Target, a capsid protein from a viral metagenome: MLADYSSLEQEIENAPEPKILPRGTEVKARIIVVRAGISDKNGAGYFSPVFDVPDDPLVKEFNAFFWDLADRDKLEEKAAFSAMRNFKNFAAAFDIDYSRPFSWEDDLVGKEGWLIVGVKKSDEYGDQNTVSKYLARR

Starting design, a 90-residue minibinder: SEFDDMGMEQQQILIEIAEEAGILTEKQADSLYDAVDDNQGVLPDSSARLLSRAARRARRSRRARRIARRLAEEKGDEDYQDIYDYLFNN

Co-folded model of the target and the binder:
């Protein structure tokens, strides 16, 4: 079956590029997937939640990075403390119950939280939003 | 470094104040923001030295004080107040 989009040619050509929010923008974000990996540098596991912005679907998806706290002994002491603090703030914003076992990849998708975005610049990959600050739930 | 007890959020606020005050160039601020994110708030020595110099200059800057106060009032957020205090109420 052929696709015929000829009546849409102008709409296709005029489709907006995904947008990057300015640094300091406050949005409600939603976790759409969590990626996992292991660092080649220290062998510690990590998780990277990917966010979209339900109220603005043109916003380019963005992510954060969290060391797997089970591997905190593989981090320098100050990095382990920072990792604990960063997770605490994320969990408070997204209402994550870490007092019980949970799955990063299975239990967090769909959760929402308020946050302030930052911007990371890249000549190779273009600008990307980051998370500057997780906000306490209201 | 002096930033070891400062969270990522507070580090980024300090960068914001210093850039708006003209103490950091846009390129320097972008480099520091990237370093904060890439290192999850544990700054490499070169970044920590740059930010420390910026903090010292901000403490002596009437413009930086006004910017920091305005941001603390506008945002109503404890991290912004903490950075104002770190710079001007030590």
């Amino acid at each position: 079956m052929l696709a015929d989009y000829s009546s849409l040619e102008q709409e296709i050509e005029n489709a907006p590029e995904p947008k990057i929010l300015p640094r300091g923008t406050e949005v409600k974000a939603r976790i759409i997937v969590v990626r996992a990996g292991i660092s080649d540098k220290n062998g510690a596991g990590y998780f990277s939640p990917v966010f979209d912005v339900p109220d603005d679907p043109l916003v380019k998806e963005f992510n954060a990075f969290f060391w797997d706290l089970a591997d905190r002994d593989k981090l320098e002491e100050k990095a382990a403390f920072s990792a604990m603090r960063n997770f605490k703030n994320f969990a408070a914003a997204f209402d994550i119950d870490y007092s019980r076992p949970f799955s990063w990849e299975d239990d967090l998708v769909g959760k929402e939280g308020w946050l302030i975005v930052g911007v990371k610049k890249s000549d190779e990959y273009g600008d990307q939003n980051t998370v500057s600050k997780y906000l306490a739930r209201r | 470094s002096e930033f070891d007890d400062m969270g990522m959020e507070q580090q980024q606020i300090l960068i914001e104040i210093a850039e708006e005050a003209g103490i950091l160039t846009e390129k320097q601020a972008d480099s520091l923001y990237d370093a904060v994110d890439d290192n999850q708030g544990v700054l490499p020595d070169s970044s920590a030295r740059l930010l420390s110099r910026a903090a010292r200059r901000a403490r002596r800057s009437r413009r930086a004080r006004r910017i920091a106060r305005r941001l603390a009032e506008e945002k109503g957020d404890e991290d912004y107040q903490d950075i104002y205090d770190y710079l001007f109420n030590n």

The site on the target is rich in basic side chains. It spans strands carrying Ile116, Lys120, Lys121, Thr130, Ser132 and Lys133, a helical stretch with Lys78, Ser82 and Asn86, and loop residues Arg23 and Phe65. All structures and binding outcomes here are computed, not measured. Below, residues belong to the binder unless marked as the target's, and each trial is built on and compared with the best design so far.

Before ordering a variant with tyrosine in place of Glu9, should I expect better or worse binding? This first-helix glutamate hydrogen-bonds to target Asn89 and rests against target Lys133.

Far better, by prediction, and the edit is carried forward. Tyr9 lies against target Ile116, Ser132 and Lys133, where its ring probably covers nonpolar surface that glutamate cannot.

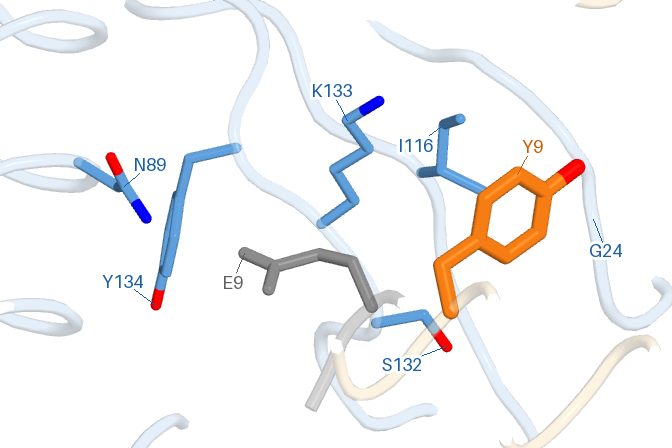
Tyrosine (orange) in place of Glu9 (gray), with target residues including Asn89, Ile116, Ser132 and Lys133 in blue. In every panel, a dashed line is a polar contact in that particular model; some don't hold up in repeat predictions, and the text doesn't count them.

Which direction does binding move with glycine in place of Gln40? This loop residue hydrogen-bonds to the backbone of target Phe65 and, through its own backbone, to target Ser82.

Sharply downward, the prediction says. No reliable bound arrangement emerges, so there are no contacts to interpret, though glycine may leave the loop too flexible.

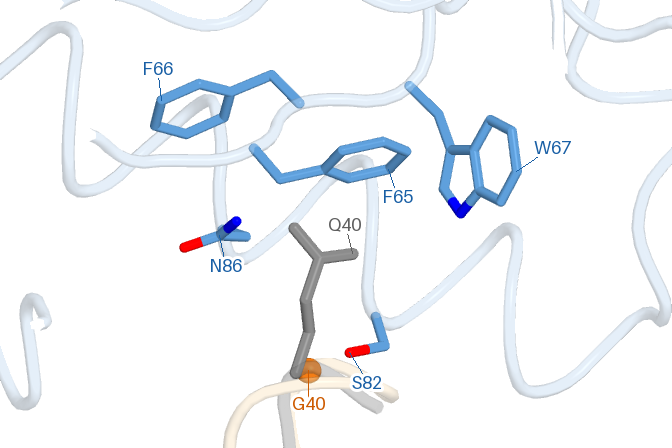
Glycine in place of Gln40, with target Phe65, Ser82 and Asn86.

Could you tell me whether tyrosine in place of Gln12 improves binding? This first-helix glutamine hydrogen-bonds to target Ser132.

No, predicted binding declines steeply. The binder cannot be placed with confidence, perhaps because the bulky ring lacks room beside the target strand.

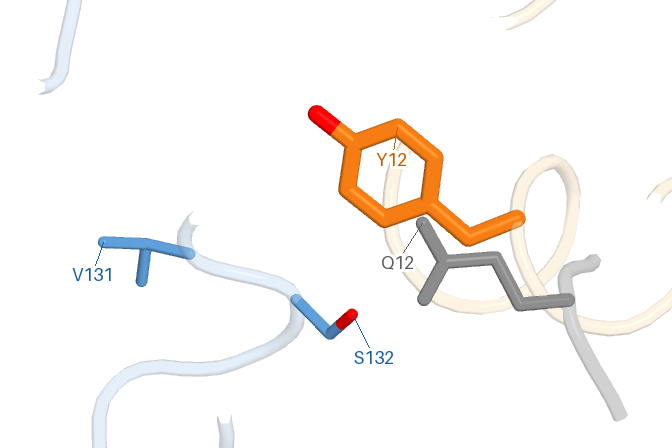
Tyrosine in place of Gln12, with target Val131 and Ser132.

Is binding going to be worse with aspartate in place of Gln40, the loop's link to target Phe65 and Ser82?

Yes, it is predicted to be worse. Asp40 keeps the backbone bond to target Ser82 but loses the bond to target Phe65. A longer, neutral side chain seems to suit this spot better.

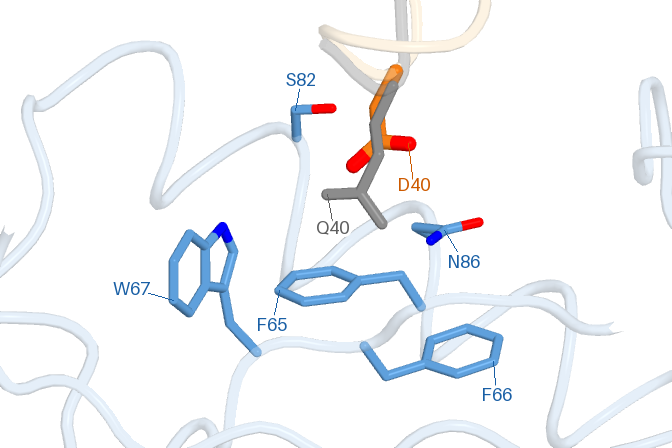
Aspartate in place of Gln40, with target Phe65 and Ser82.

Does the binder hold on more tightly with arginine in place of Asp30 and serine in place of Asp34? In the second helix, Asp30 forms a salt bridge with target Lys121, while Asp34 only grazes target Lys120 and Lys121.

Seemingly not; its modelled grip stays similar, and neither edit is kept. Arg30 pairs with target Asp123 and Ser34 has no lasting contact, so one salt bridge may simply replace another.

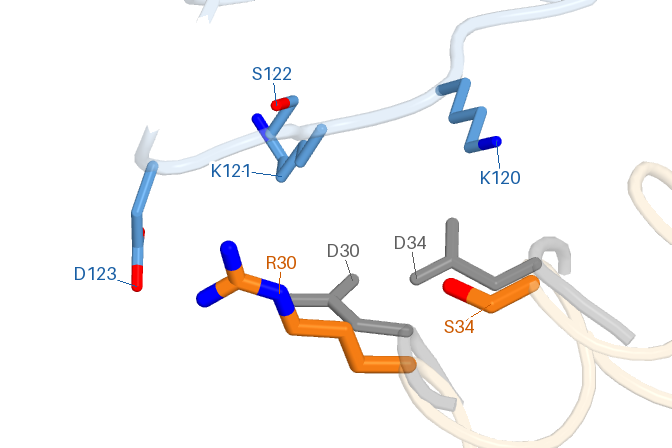
Arginine and serine in place of Asp30 and Asp34, with target Lys120, Lys121 and Asp123.

Does asparagine in place of Asp34, at the fringe of target Lys120 and Lys121, leave binding unchanged?

No, predicted binding goes up, and the edit is kept. Asn34 hydrogen-bonds to the backbone of target Lys121, plausibly because its amide can donate a hydrogen bond where a carboxylate cannot.

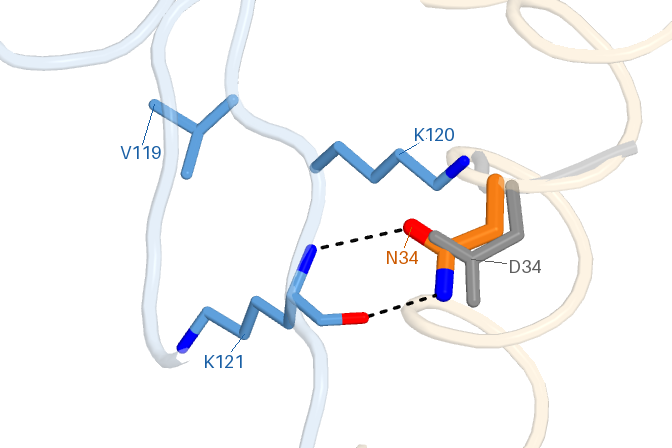
Asparagine in place of Asp34, with target Val119, Lys120 and Lys121.

If I order serine in place of Tyr9 with tryptophan in place of Asp30, is binding better or worse? Tyr9 covers target Ile116, Ser132 and Lys133, and Asp30 leans on target Lys121.

Far worse, as modelled. The binder shifts, with Trp30 against target Lys120, Ser122, Tyr125 and Gln128 and Ser9 hardly reaching the target. Losing the tyrosine ring is a likely cost, though the two effects cannot be separated.

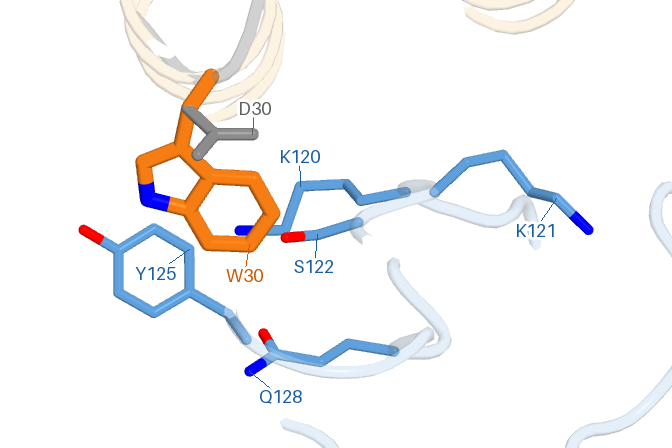
Tryptophan in place of Asp30, the old binder overlaid on the new pose, with target Lys120, Tyr125 and Gln128.

Which way does binding move with aspartate in place of Gln12 and serine in place of Asp37? Gln12 hydrogen-bonds to target Ser132, and Asp37, in the second helix, sits against target Thr130.

Strongly upward in the prediction, and both edits are carried forward. Each new residue keeps its predecessor's contact, while the backbone of Tyr9 now bonds to that of target Ser132, and the backbone of Gln40 to target Asn86. Shorter side chains may let the binder settle closer, but neither edit can be credited alone.

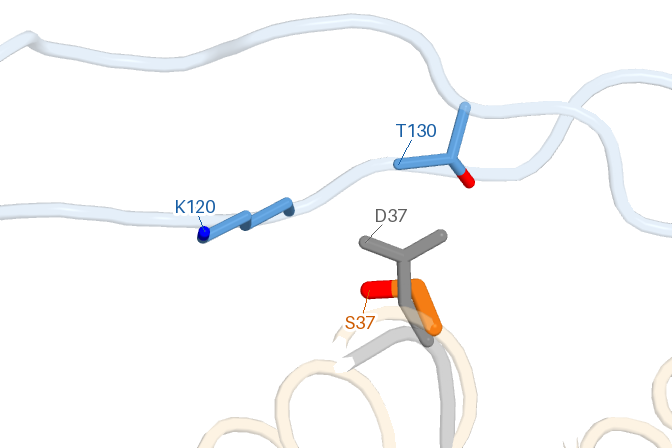
Serine in place of Asp37, with target Lys120 and Thr130.

Could you tell me if binding improves with leucine in place of Gln40 and serine in place of Val42? Gln40 now rests on target Phe65, its backbone bonded to target Ser82 and Asn86; nearby Val42 skims target Lys78, Ala79 and Ser82.

No, computed binding declines. Leu40 retains only the bond to target Ser82, and Ser42 stays marginal. The lost contacts point toward position 40, without isolating it.

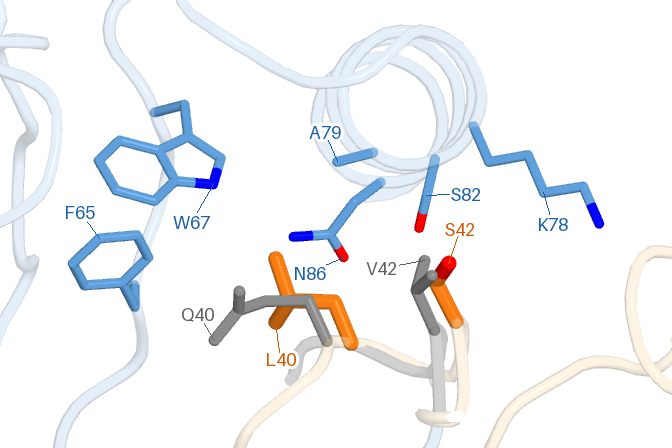
Leucine and serine in place of Gln40 and Val42, with target Phe65, Lys78 and Ser82.

Is binding going to suffer with glycine in place of Asp30 and tyrosine in place of Asp38? In the second helix, Asp30 touches target Lys121 and Asp38 forms a salt bridge with target Lys120.

Yes, it is predicted to be far worse. Gly30 has no steady partner, and Tyr38 hydrogen-bonds to target Lys41 instead. Both the missing charge pair and glycine's tendency to loosen helices could contribute.

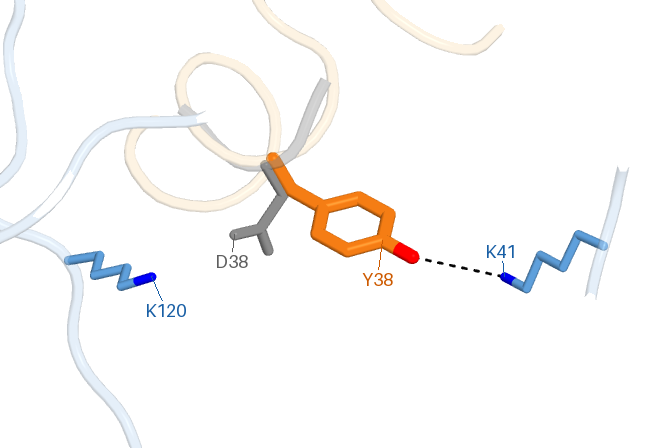
Tyrosine in place of Asp38, with target Lys41 and Lys120.

Is the hold tighter with glutamate in place of Tyr33 and serine in place of Gln40? Tyr33, in the second helix, lies against target Arg23, and Gln40 engages target Phe65, Ser82 and Asn86.

Seemingly not; the modelled grip loosens greatly. Glu33 forms a salt bridge with target Arg23, and Ser40 keeps just the backbone bond to target Ser82. The new charge pair apparently cannot make up for the packing lost at both positions.

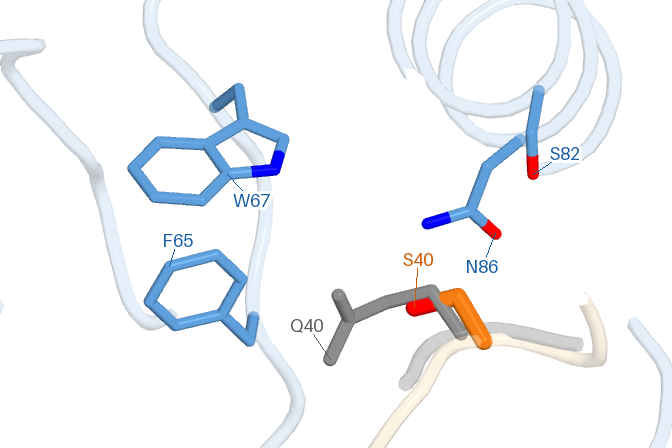
Serine in place of Gln40, with target Phe65, Ser82 and Asn86.

Is binding unchanged by threonine in place of Tyr9 and glutamate in place of Asp79? Tyr9 contacts target Ile116, Ser132 and Lys133, and Asp79, in the fifth helix, forms a salt bridge with that lysine.

No, predicted binding falls a long way. Glu79 preserves the bridge, and Thr9 still reaches target Ser132 and Lys133 but misses target Ile116. The absent ring is the likelier cause, although the longer acid may also matter.

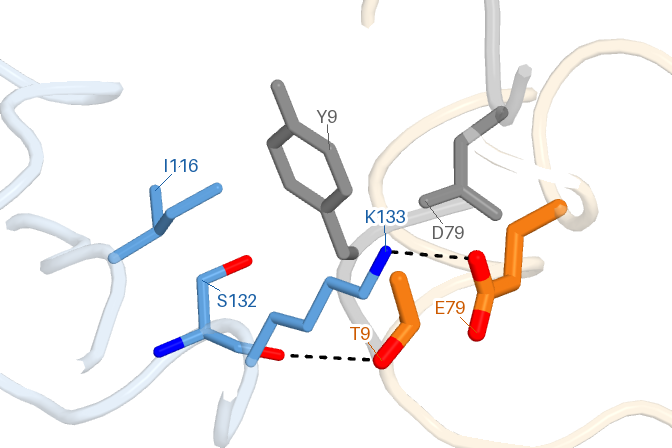
Threonine and glutamate in place of Tyr9 and Asp79, with target Ile116, Ser132 and Lys133.

I'm considering aspartate in place of Met8 with glutamate in place of Ser37; does that bind better or worse? Met8, in the first helix, brushes target Asn86, Val131 and Ser132, and Ser37 touches target Thr130.

Worse; expected binding drops. Asp8 only grazes target Arg85, and Glu37 stays on target Thr130. The backbone bonds from Tyr9 to target Ser132 and Gln40 to target Asn86 disappear, consistent with a larger residue at 37 holding the binder away, though Asp8 may share the blame.

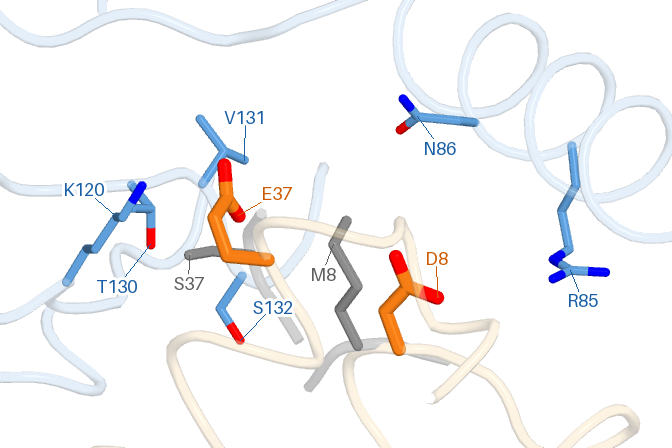
Glutamate and aspartate in place of Ser37 and Met8, with target Arg85, Asn86 and Thr130.

Where does binding go with glutamine in place of both Asp4 and Asp38? Asp4, in a loop, forms a salt bridge with target Lys78, as Asp38 does with target Lys120.

Downward, by prediction. Gln4 scarcely reaches target Arg85, and Gln38 has no stable contact. Removing negative charges opposite these lysines probably explains the drop, with each edit's share unknown.

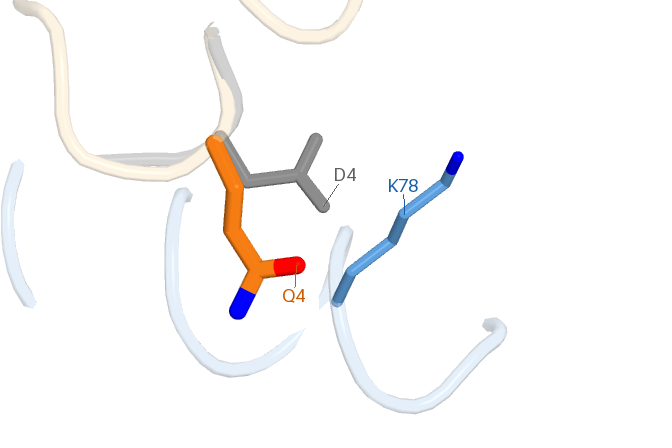
Glutamine in place of Asp4, with target Lys78.

Could you say whether histidine in place of Tyr33, which lies against target Arg23, improves binding?

No, predicted binding is on a par, and Tyr33 stays. His33 both rests on and hydrogen-bonds to target Arg23, suggesting that either flat ring can partner the arginine.

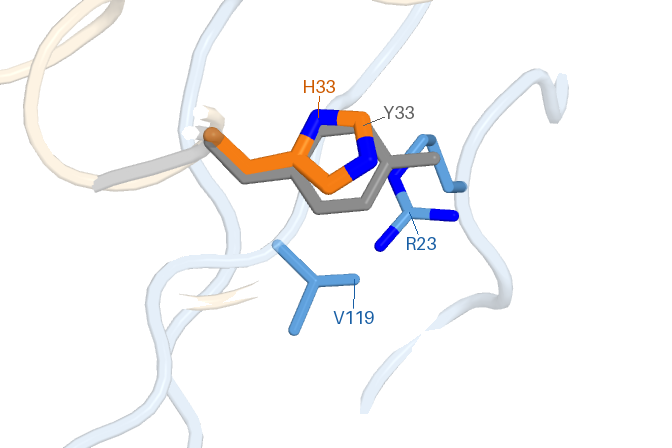
Histidine in place of Tyr33, with target Arg23 and Val119.

Is binding going to be worse with alanine in place of Ser31, a second-helix residue with no lasting target contact?

No, it is computed to be about equal, and the edit is not kept. Ala31 also stays clear of the target, which likely explains the indifference.

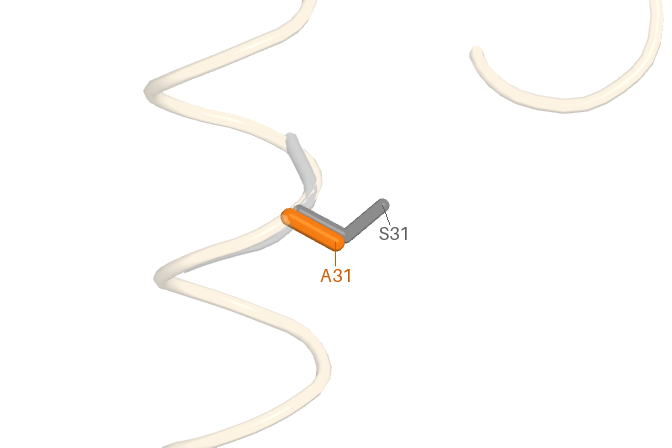
Alanine in place of Ser31, with no target residue near enough to draw.

Does the binder grip more tightly with leucine in place of Asp79, the salt-bridge partner of target Lys133?

Seemingly not; its predicted hold is much weaker. Leu79 still touches the lysine but cannot pair with its charge, so the acid appears to be what matters.

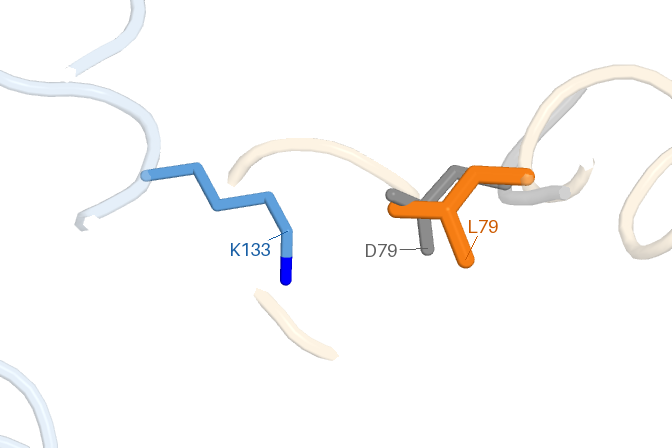
Leucine in place of Asp79, with target Lys133.

Do glycine in place of Asn39 and alanine in place of Ser47 leave binding unchanged? The old residues sit in the second and third helices, without steady target contacts.

Yes, predicted binding is essentially unchanged, and neither edit is kept. The new residues do not engage the target either, so both positions seem peripheral.

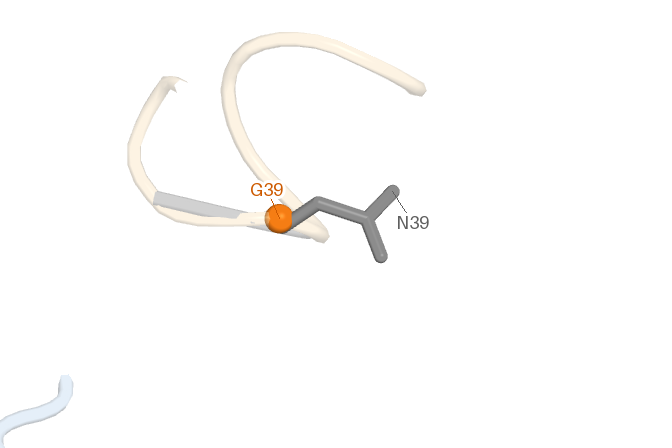
Glycine in place of Asn39, with no target residue near enough to draw.

If I order leucine in place of Ser37, which sits against target Thr130, should I expect better or worse binding?

Much worse, according to the prediction. Leu37 touches both target Lys120 and Thr130, yet Gln40 loses its backbone bond to target Asn86. As with aspartate and glutamate here, extra bulk may prevent a close fit.

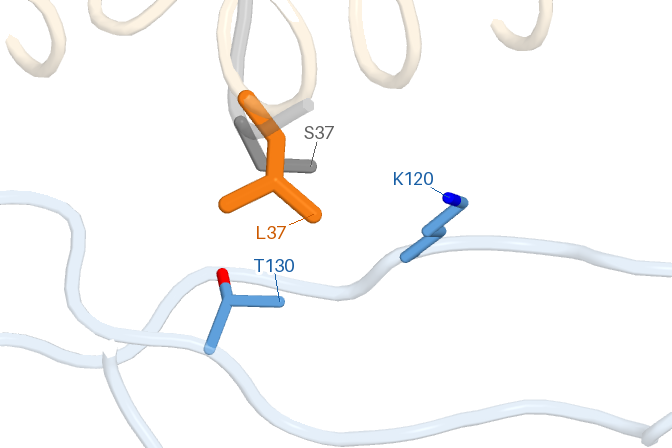
Leucine in place of Ser37, with target Lys120 and Thr130.

The best design overall has tyrosine in place of Glu9, aspartate in place of Gln12, asparagine in place of Asp34 and serine in place of Asp37. It is predicted to bind far better than the start, with a confidently modelled interface.

Its sequence: SEFDDMGMYQQDILIEIAEEAGILTEKQADSLYNAVSDNQGVLPDSSARLLSRAARRARRSRRARRIARRLAEEKGDEDYQDIYDYLFNN

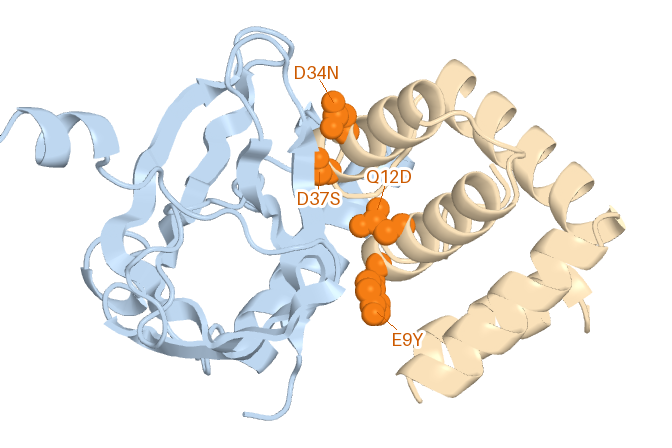
The whole final complex, with the target pale blue, the binder pale orange and side chains that differ from the start as orange spheres.

What does this target want from a binder?

Along the target's strands, the predictions favor tyrosine at binder position 9, covering target Ile116, Ser132 and Lys133, and asparagine at 34, bonded to the backbone of target Lys121. They also favor short polar residues at 12 and 37, facing target Ser132 and Thr130, where aspartate and serine help as a pair. Glutamine at 40 fares best of the residues tried beside target Phe65, Ser82 and Asn86, and either tyrosine or histidine at 33 suits target Arg23.

Around these contacts, the predictions favor acids facing lysines. The clearest case is Asp79 with target Lys133; support for Asp4 with target Lys78 and Asp38 with target Lys120 comes only from combined edits. They argue against bulk at 12 or 37, small residues at 9, glycine or aspartate at 40, and removing those acids, even when the replacement still touches the target.